Engineer: The target is a STAS/SEC14 domain-containing protein from Hymenobacter, or possibly one domain of it: MMLRDIPTILMQYDAAAALVRAAWRRGCPLAEFVPSLTRLVAFSCRHPVRYWLMNIDQLPPMGPVEQAWIMESWFPAMAATSVQHLALVLPPDLHNHMVATAPIFNPPTAMTFELHFFPDDATAFDWLLEHDPRRRELWQEWEAELARLHRDAPDCADAYG

The starting design is a 68-residue minibinder: NPQEEILFYVLKNSDDKELIKEAIFEASKGVINKTAIYYFEYLLREYFSDEETDEMVEELLEEFEKRN

Predicted starting complex, target first:
Amino acid sequence: MMLRDIPTILMQYDAAAALVRAAWRRGCPLAEFVPSLTRLVAFSCRHPVRYWLMNIDQLPPMGPVEQAWIMESWFPAMAATSVQHLALVLPPDLHNHMVATAPIFNPPTAMTFELHFFPDDATAFDWLLEHDPRRRELWQEWEAELARLHRDAPDCADAYG
Amino acid sequence: NPQEEILFYVLKNSDDKELIKEAIFEASKGVINKTAIYYFEYLLREYFSDEETDEMVEELLEEFEKRN
């Protein structure tokens, strides 16, 4: 199911696969990062989620505020979810590699999930759903939503961009 | 940490896969969790074959387990 509650994030949830798949939308402002991810984590606490995929390829360069929030709030909050495997799709930008990986080198809490890193959604999706019979259907649902957004809403609204 | 900073300096300034490998193996000596090794795997796969990367990652994990 494609969810549209968080306008800065393209979001898919499937209860049978226990999957959340999220991608930061192109042109959405950094100021919305903390509020948006807070809502995404809250969703992940209220629903059965085993697999969590986050693509930050389109995320603007993060600053000290975002880094502190990741260390102090996001990482502990993910421990309260049922997430077992987390796939992070990294941008080509080395600055956001440094910000995203800082918790790994100095973790604020014990890791409750297995975290791996990928260059694209396809490799991340394969790692999470290798043996899931819904894999192709879920991939096609996401691709259809991307096509719809390219036609109807290619960029974040001005309030977000 | 100094080893992480050196690795990112090398990544920013070089495409030399042997230098990057050396920087990764040096950074791995200070690692306190396996997740950092999975990040090093991601970096290595850009420069080395899957077979070469799998062998290096196995070595990194073995050395990690010895220390921890």

How does it sit?

Analyst: All structures and binding effects here are computed, with no experiment behind them. Residues numbered above 68 are the target's. The binder's third helix lies across a largely hydrophobic surface, formed by the target's helical stretch from Leu94 to Phe105 and its strand from Glu114 to Phe118. The binder's first helix meets Leu94, Met98 and Phe105, and a binder loop reaches Ile104 and Pro107. The best design so far serves as the template for each new one.

Engineer: What about arginine in place of Tyr39, which packs against the target's Leu90, Thr101 and Phe117 and hydrogen-bonds to His97?

Analyst: The calculation strongly disfavors it, and no reliable pose emerges. A flexible, charged side chain probably suits this mostly nonpolar site poorly.

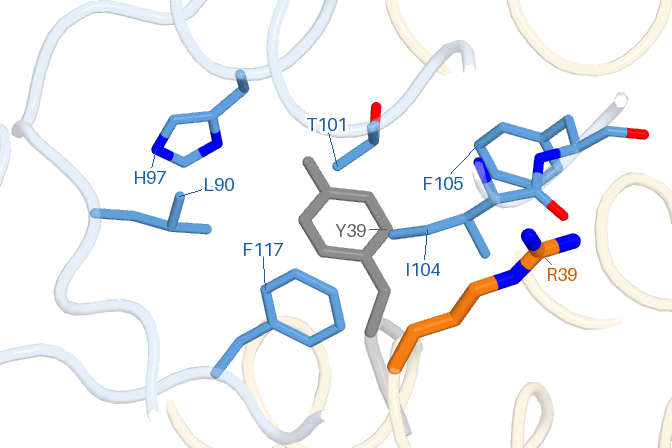
Arginine in place of Tyr39, overlaid on the template's pose near Leu90, His97, Thr101 and Phe117, with the old side chain gray, the new one orange and target residues blue. Throughout, dashed lines are the polar contacts of just the one model drawn; the text goes by what most predictions agree on, which may be fewer bonds.

Engineer: And tryptophan in place of Phe40, which rests on the target's Phe105?

Analyst: That design is a poorer predicted binder. Trp40 keeps no consistent hold on the target, and the binder's Leu11 leaves Leu94. The larger ring may not fit the same space.

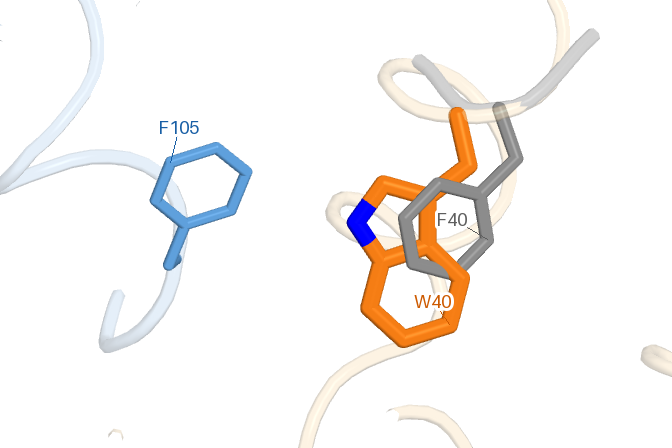
Tryptophan in place of Phe40, beside the target's Phe105.

Engineer: Take methionine in place of Glu4 and phenylalanine in place of Ala36. Both original residues touch Phe105.

Analyst: The pair is far inferior by the score. Both new residues touch Phe105, and Phe36 adds Ile104, but the binder's Ile32 loses Pro107, while Asn33 and Thr35 lose Ile104. The ring may crowd out its neighbors, though Met4 could also contribute.

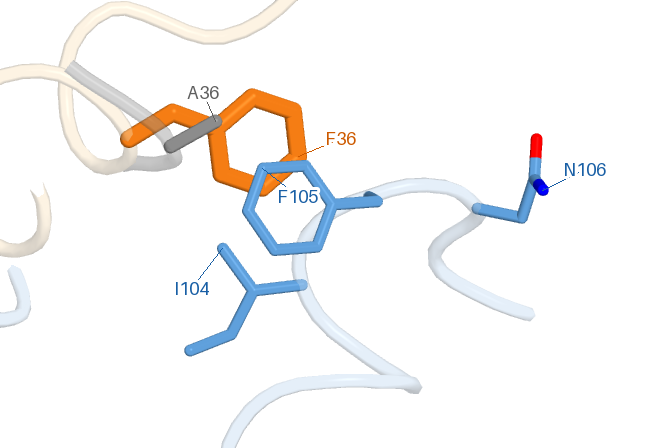
Phenylalanine in place of Ala36, with the target's Ile104 and Phe105.

Engineer: Suppose we put valine in place of both Asn33 and Thr35, and glutamine in place of Tyr38. Asn33 hydrogen-bonds to the backbone of Ile104, Thr35 touches Ile104, Met111, Leu115 and Phe117, and Tyr38 lies on His116.

Analyst: This is predicted to be very harmful, leaving the binder's placement uncertain. Valine cannot make Asn33's side-chain hydrogen bond and glutamine lacks a ring, but the effects cannot be separated.

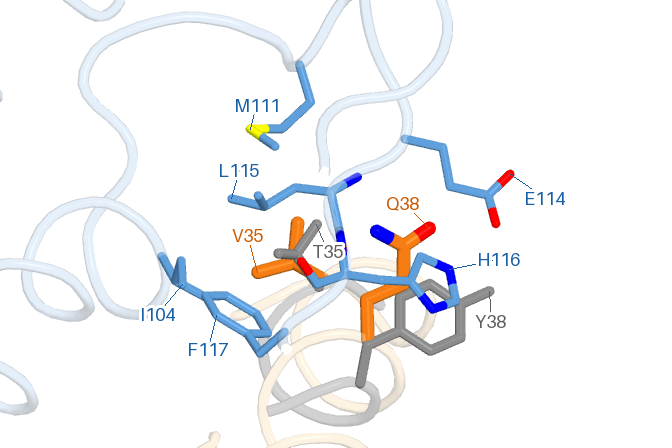
Valine in place of Thr35 and glutamine in place of Tyr38, overlaid on the template's pose near Ile104, Leu115 and His116.

Engineer: How does asparagine fare in place of Tyr42, which contacts Leu90, His97, Phe117, Phe118 and Pro119?

Analyst: It gives a much poorer predicted binder, with no dependable pose. A short polar amide presumably cannot cover the broad patch that the ring spans.

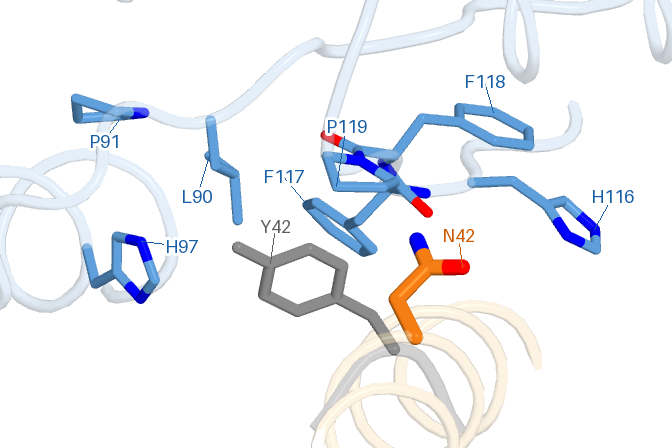
Asparagine in place of Tyr42, overlaid on the template's pose near Leu90, His97, Phe117 and Pro119.

Engineer: What about glycine in place of Tyr39, the ring against Leu90, His97, Thr101 and Phe117?

Analyst: By the score it is far inferior, and the complex is unresolved. Glycine removes the side chain and tends to weaken helices. Together with the arginine result, this suggests that the tyrosine supplies important packing.

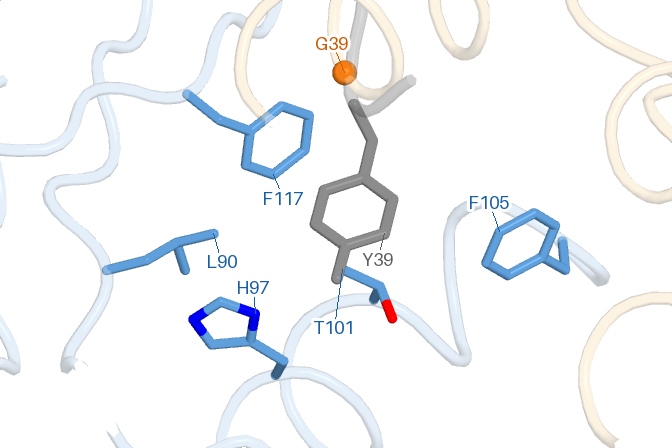
Glycine in place of Tyr39, overlaid on the template's pose near Leu90, His97, Thr101 and Phe117.

Engineer: Consider alanine in place of Leu11, which touches Leu94, with arginine in place of Tyr42, the ring between Leu90 and Pro119.

Analyst: The calculation heavily disfavors them and settles on no convincing arrangement. Since replacing Tyr42 alone can do this, losing that ring is a plausible cause. The effect of Ala11 is unknown.

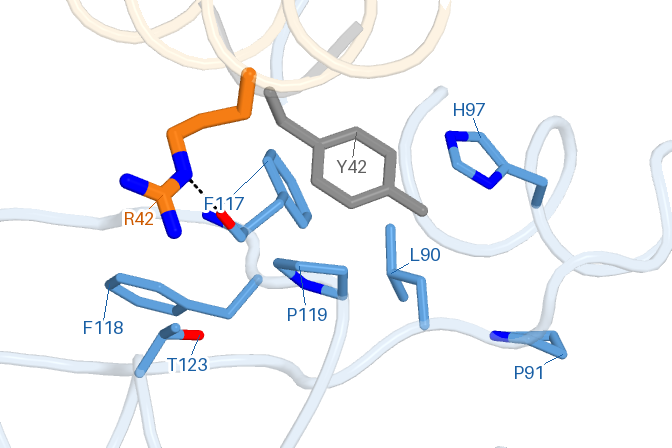
Arginine in place of Tyr42, with the target's Leu90, His97, Phe117 and Pro119.

Engineer: And methionine in place of Lys12, which touches Leu94, plus phenylalanine in place of Ala36, which touches Phe105?

Analyst: The combination is predicted to be harmful. Met12 keeps Leu94, while Phe36 now meets Ile104, Met111, Leu115 and Phe117. The binder's Leu11 loses Leu94 and Tyr39 loses Leu90. The ring may gain its contacts by shifting the binder, though neither edit is isolated.

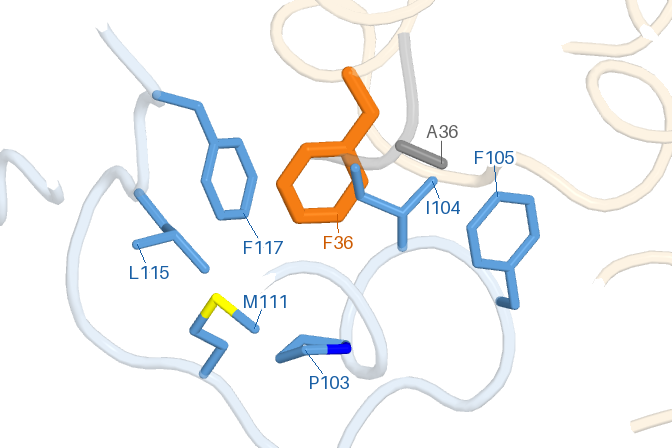
Phenylalanine in place of Ala36, with the target's Ile104, Met111, Leu115 and Phe117.

Engineer: What does methionine do in place of Tyr38, which lies on His116?

Analyst: The design is inferior by the score. Met38 still touches His116, so the contacts alone don't explain it. A flat ring may pair better with histidine than a flexible chain does.

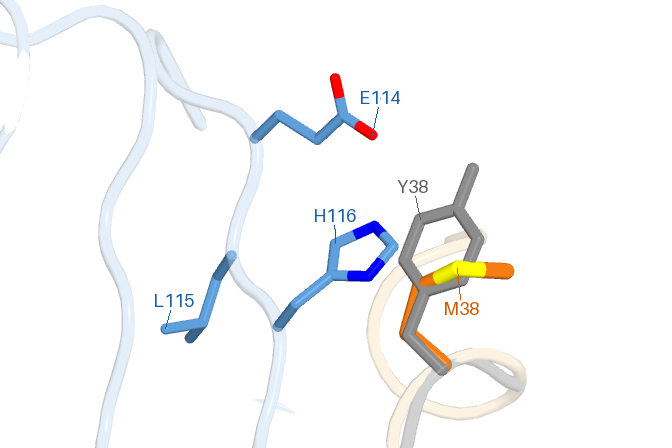
Methionine in place of Tyr38, with the target's Glu114, Leu115 and His116.

Engineer: How about threonine in place of Ile32, the loop residue against Pro107?

Analyst: The calculation favors it, so it becomes the template. Thr32 has no lasting target contact, and the hydrogen bonds from Asn33 to Ile104 and from Tyr39 to His97 disappear. The contacts don't account for the gain, though a polar residue may suit this loop.

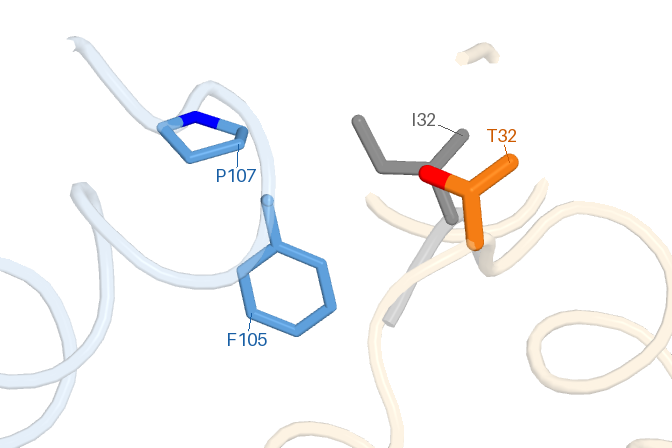
Threonine in place of Ile32, near the target's Phe105 and Pro107.

Engineer: Take valine in place of Phe8 and histidine in place of both Thr35 and Tyr39. Phe8 touches Met98, Thr35 touches Ile104, Leu115 and Phe117, and Tyr39 touches Leu90, Thr101 and Phe117.

Analyst: Predicted binding is much poorer, without a trustworthy pose. The smaller, more polar ring at 39 is a suspect, given the earlier replacements there, but any of these edits could contribute.

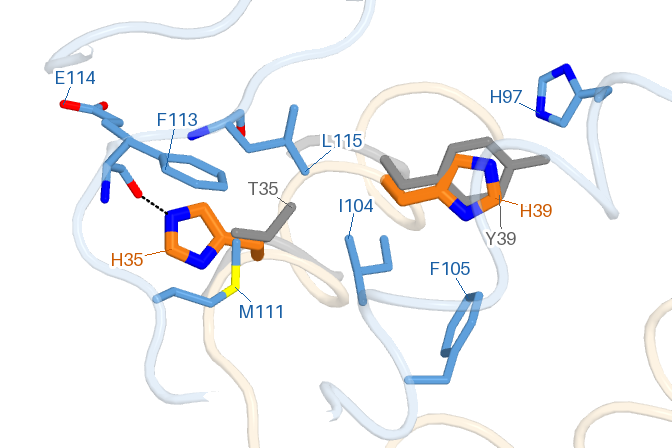
Histidine in place of Tyr39 and Thr35, with the target's His97, Ile104, Phe105 and Leu115.

Engineer: What if isoleucine returns in place of Thr32, which has no regular target partner, with leucine in place of Phe40, which rests on Phe105?

Analyst: The calculation disfavors that. Ile32 regains Pro107 and the Asn33 and Tyr39 hydrogen bonds return, while Leu40 only grazes Phe105. Undoing a helpful edit probably explains some of the loss, so leucine's share is unclear.

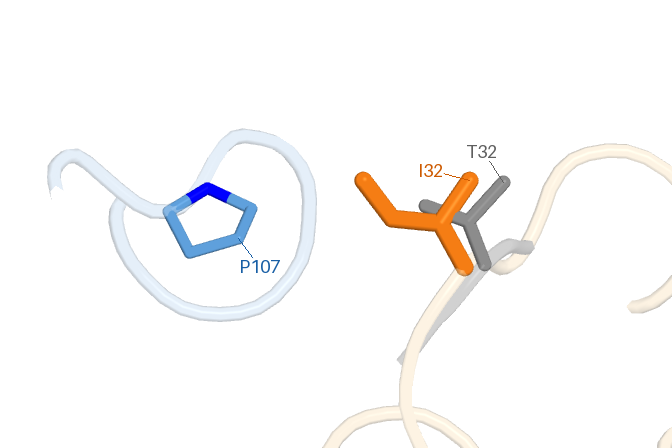
Isoleucine in place of Thr32, beside the target's Pro107.

Engineer: Consider tyrosine in place of both Thr35 and Phe40, and threonine in place of Tyr38. Thr35 touches Ile104, Leu115 and Phe117, and Phe40 touches Phe105. Tyr38 now lies on His116 and Glu114, hydrogen-bonding to the latter.

Analyst: The set is predicted to be severely harmful, and the binder finds no clear seat. Added bulk at 35 or the missing ring at 38 could be responsible, and Tyr40 cannot be judged separately.

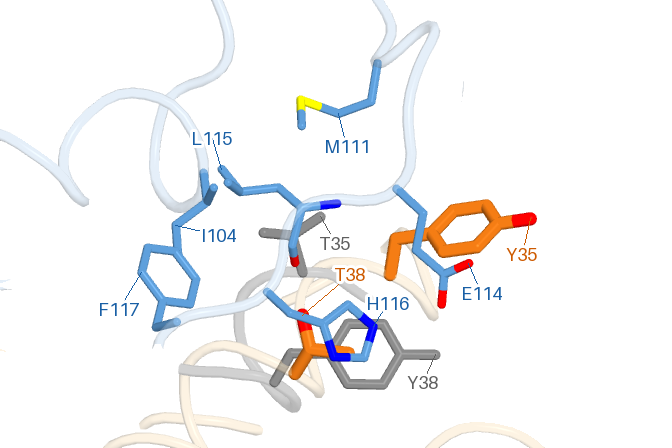
Tyrosine in place of Thr35 and threonine in place of Tyr38, overlaid on the template's pose near Ile104, Glu114, Leu115 and His116.

Engineer: What about valine in place of Glu4, tyrosine in place of Phe8 and asparagine in place of Thr35? Glu4 touches Phe105, Phe8 touches Met98, and Thr35 touches Ile104, Leu115 and Phe117.

Analyst: This design is superior by the score and takes over as the template. Val4 gives Phe105 a nonpolar partner. Tyr8 keeps Met98 and hydrogen-bonds to Thr101 and the backbone of Ala102. Asn35 packs against Met111, Glu114 and Leu115 and hydrogen-bonds to the backbone of Phe113 and Leu115. The binder's Ala36 gains Ile104, Asn33 regains its bond to Ile104, and Tyr39 replaces Tyr42 in bonding to His97. Satisfying the target's backbone groups plausibly helps, but the credit belongs to the set.

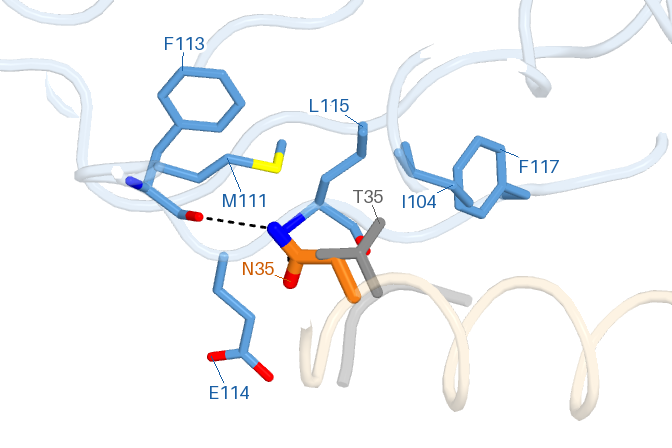
Asparagine in place of Thr35, with the target's Met111, Phe113, Glu114 and Leu115.

Engineer: And isoleucine in place of Ala36, which now touches Ile104 and Phe105?

Analyst: It is predicted to be harmless but no real gain, so the template keeps alanine. Ile36 has the same partners, while the binder's Val31 loses Phe105 and Asn35 loses Glu114. Moderate bulk seems to fit.

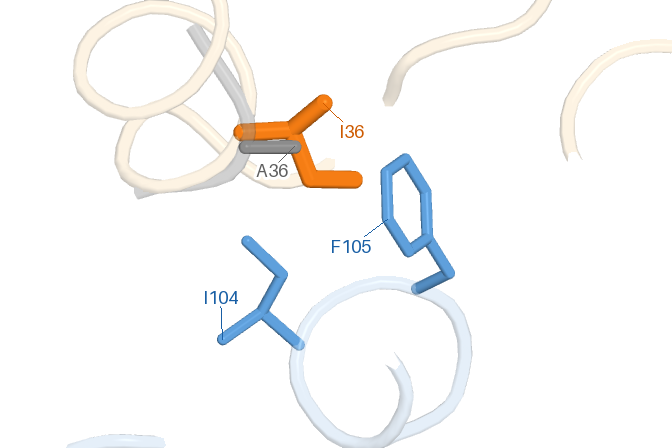
Isoleucine in place of Ala36, with the target's Ile104 and Phe105.

Engineer: Suppose we put phenylalanine in place of Tyr8, glutamate in place of Lys12 and tryptophan in place of Asn35. Tyr8 touches Met98 and bonds to Thr101 and Ala102, Lys12 touches Leu94, and Asn35 bonds to the backbone of Phe113 and Leu115.

Analyst: The result is a poorer predicted binder. Phe8 keeps Met98 without the hydrogen bonds, and Glu12 keeps Leu94. Trp35 packs widely, reaching Phe75 and Ile104, and retains the Phe113 bond but not the Leu115 one. The binder's Asn33 gains Met111 and Tyr38 loses Glu114. Extra packing may not repay the lost hydrogen bonds, though the charge reversal could matter too.

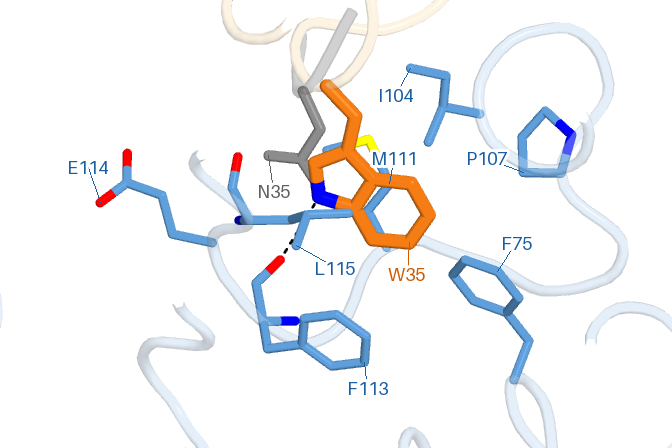
Tryptophan in place of Asn35, with the target's Phe75, Ile104, Met111, Phe113 and Leu115.

Engineer: What about valine in place of Ala27, in the second helix, and lysine in place of Glu55, in the fourth? Neither original residue consistently touches the target.

Analyst: The pair is predicted to be helpful, and both edits enter the template. Val27 reaches Phe105, Lys55 stays off the interface, and Tyr38 loses its hydrogen bond to Glu114. Closer enclosure of Phe105 is the likelier reason, but an indirect effect of lysine is possible.

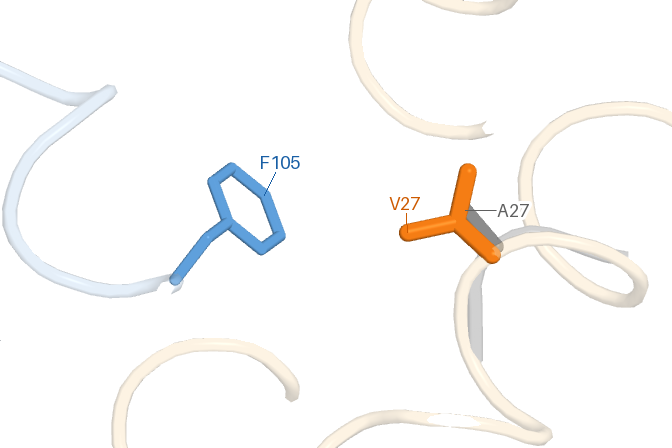
Valine in place of Ala27, beside the target's Phe105.

Engineer: Take tyrosine in place of Ala36, which touches Ile104 and Phe105, and arginine in place of Tyr42, which touches Leu90, His97, Phe117, Phe118 and Pro119.

Analyst: That is far inferior by the score, and no credible complex forms. Losing Tyr42 may be enough to explain it, and a ring at 36 may add crowding.

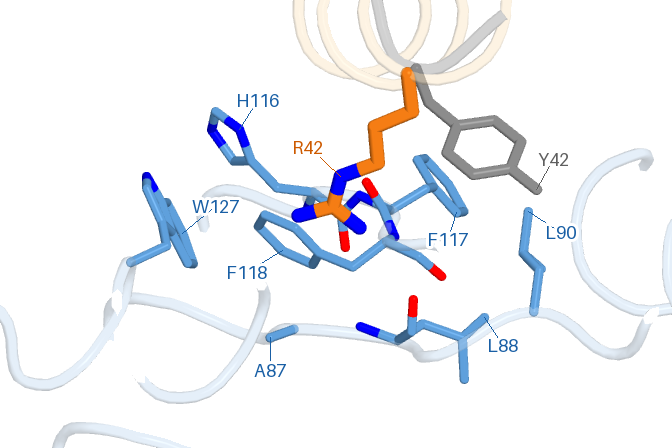
Arginine in place of Tyr42, overlaid on the template's pose near Leu90, Phe117 and Phe118.

Engineer: And arginine in place of Asn35, with histidine in place of Tyr39? Asn35 bonds to the backbone of Phe113 and Leu115. Tyr39 bonds to His97 and packs against it, Thr101, Ile104, Phe105 and Phe117.

Analyst: The calculation strongly disfavors the pair, and the pose is indeterminate. Arginine is probably too long to copy asparagine's bonds, and histidine covers less than tyrosine. Either could be responsible.

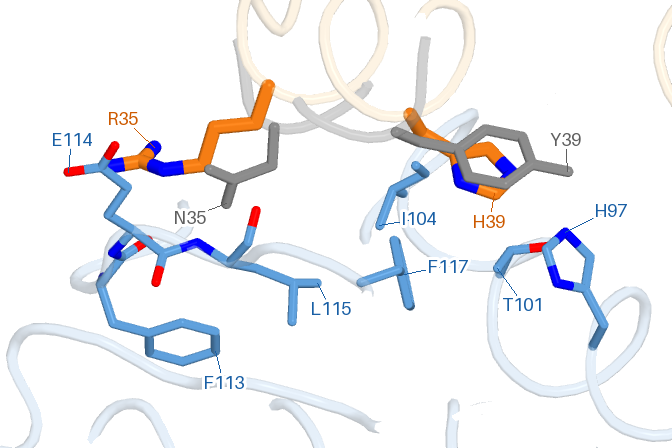
Histidine in place of Tyr39 and arginine in place of Asn35, with the target's His97, Thr101, Phe113, Leu115 and Phe117.

Engineer: Which design is best overall?

Analyst: The one carrying Val4, Tyr8, Val27, Thr32, Asn35 and Lys55. It is a far better predicted binder than the start, and its interface is modelled with confidence: NPQVEILYYVLKNSDDKELIKEAIFEVSKGVTNKNAIYYFEYLLREYFSDEETDKMVEELLEEFEKRN

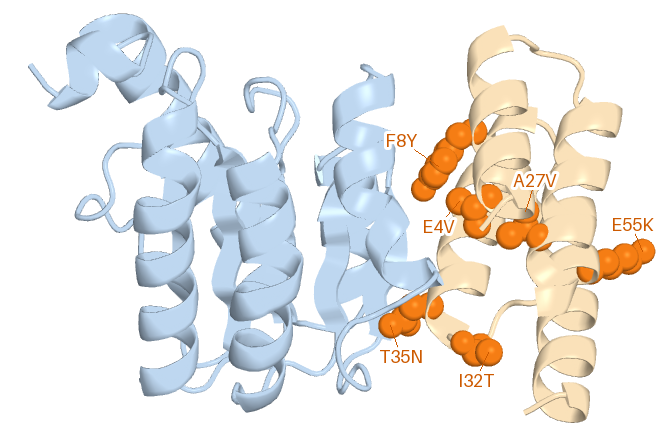
The whole final complex, with the target pale blue, the binder pale orange and side chains that differ from the start as orange spheres.

Engineer: So what does this target want from a binder?

Analyst: The predictions favor aromatic rings along the binder's third helix. Tyr39 and Tyr42 matter most clearly, covering the surface around the target's His97 and Phe117. Tyr38 against His116 is preferred to methionine, and Phe40 against Phe105 to tryptophan. Phe105 is also surrounded by compact nonpolar side chains at binder positions 4, 27, 31 and 36.

They also favor well-placed polar groups: Tyr8 toward Thr101 and Ala102, and Asn35 toward the backbone of Phe113 and Leu115, although these gains come only in combination. The best design keeps Asn33 against the backbone of Ile104, and threonine is preferred to isoleucine at 32.

They argue against small or charged replacements for Tyr39 and Tyr42 and, less directly, against large side chains at 35 and aromatic rings at 36. More contact alone does not make a better predicted binder.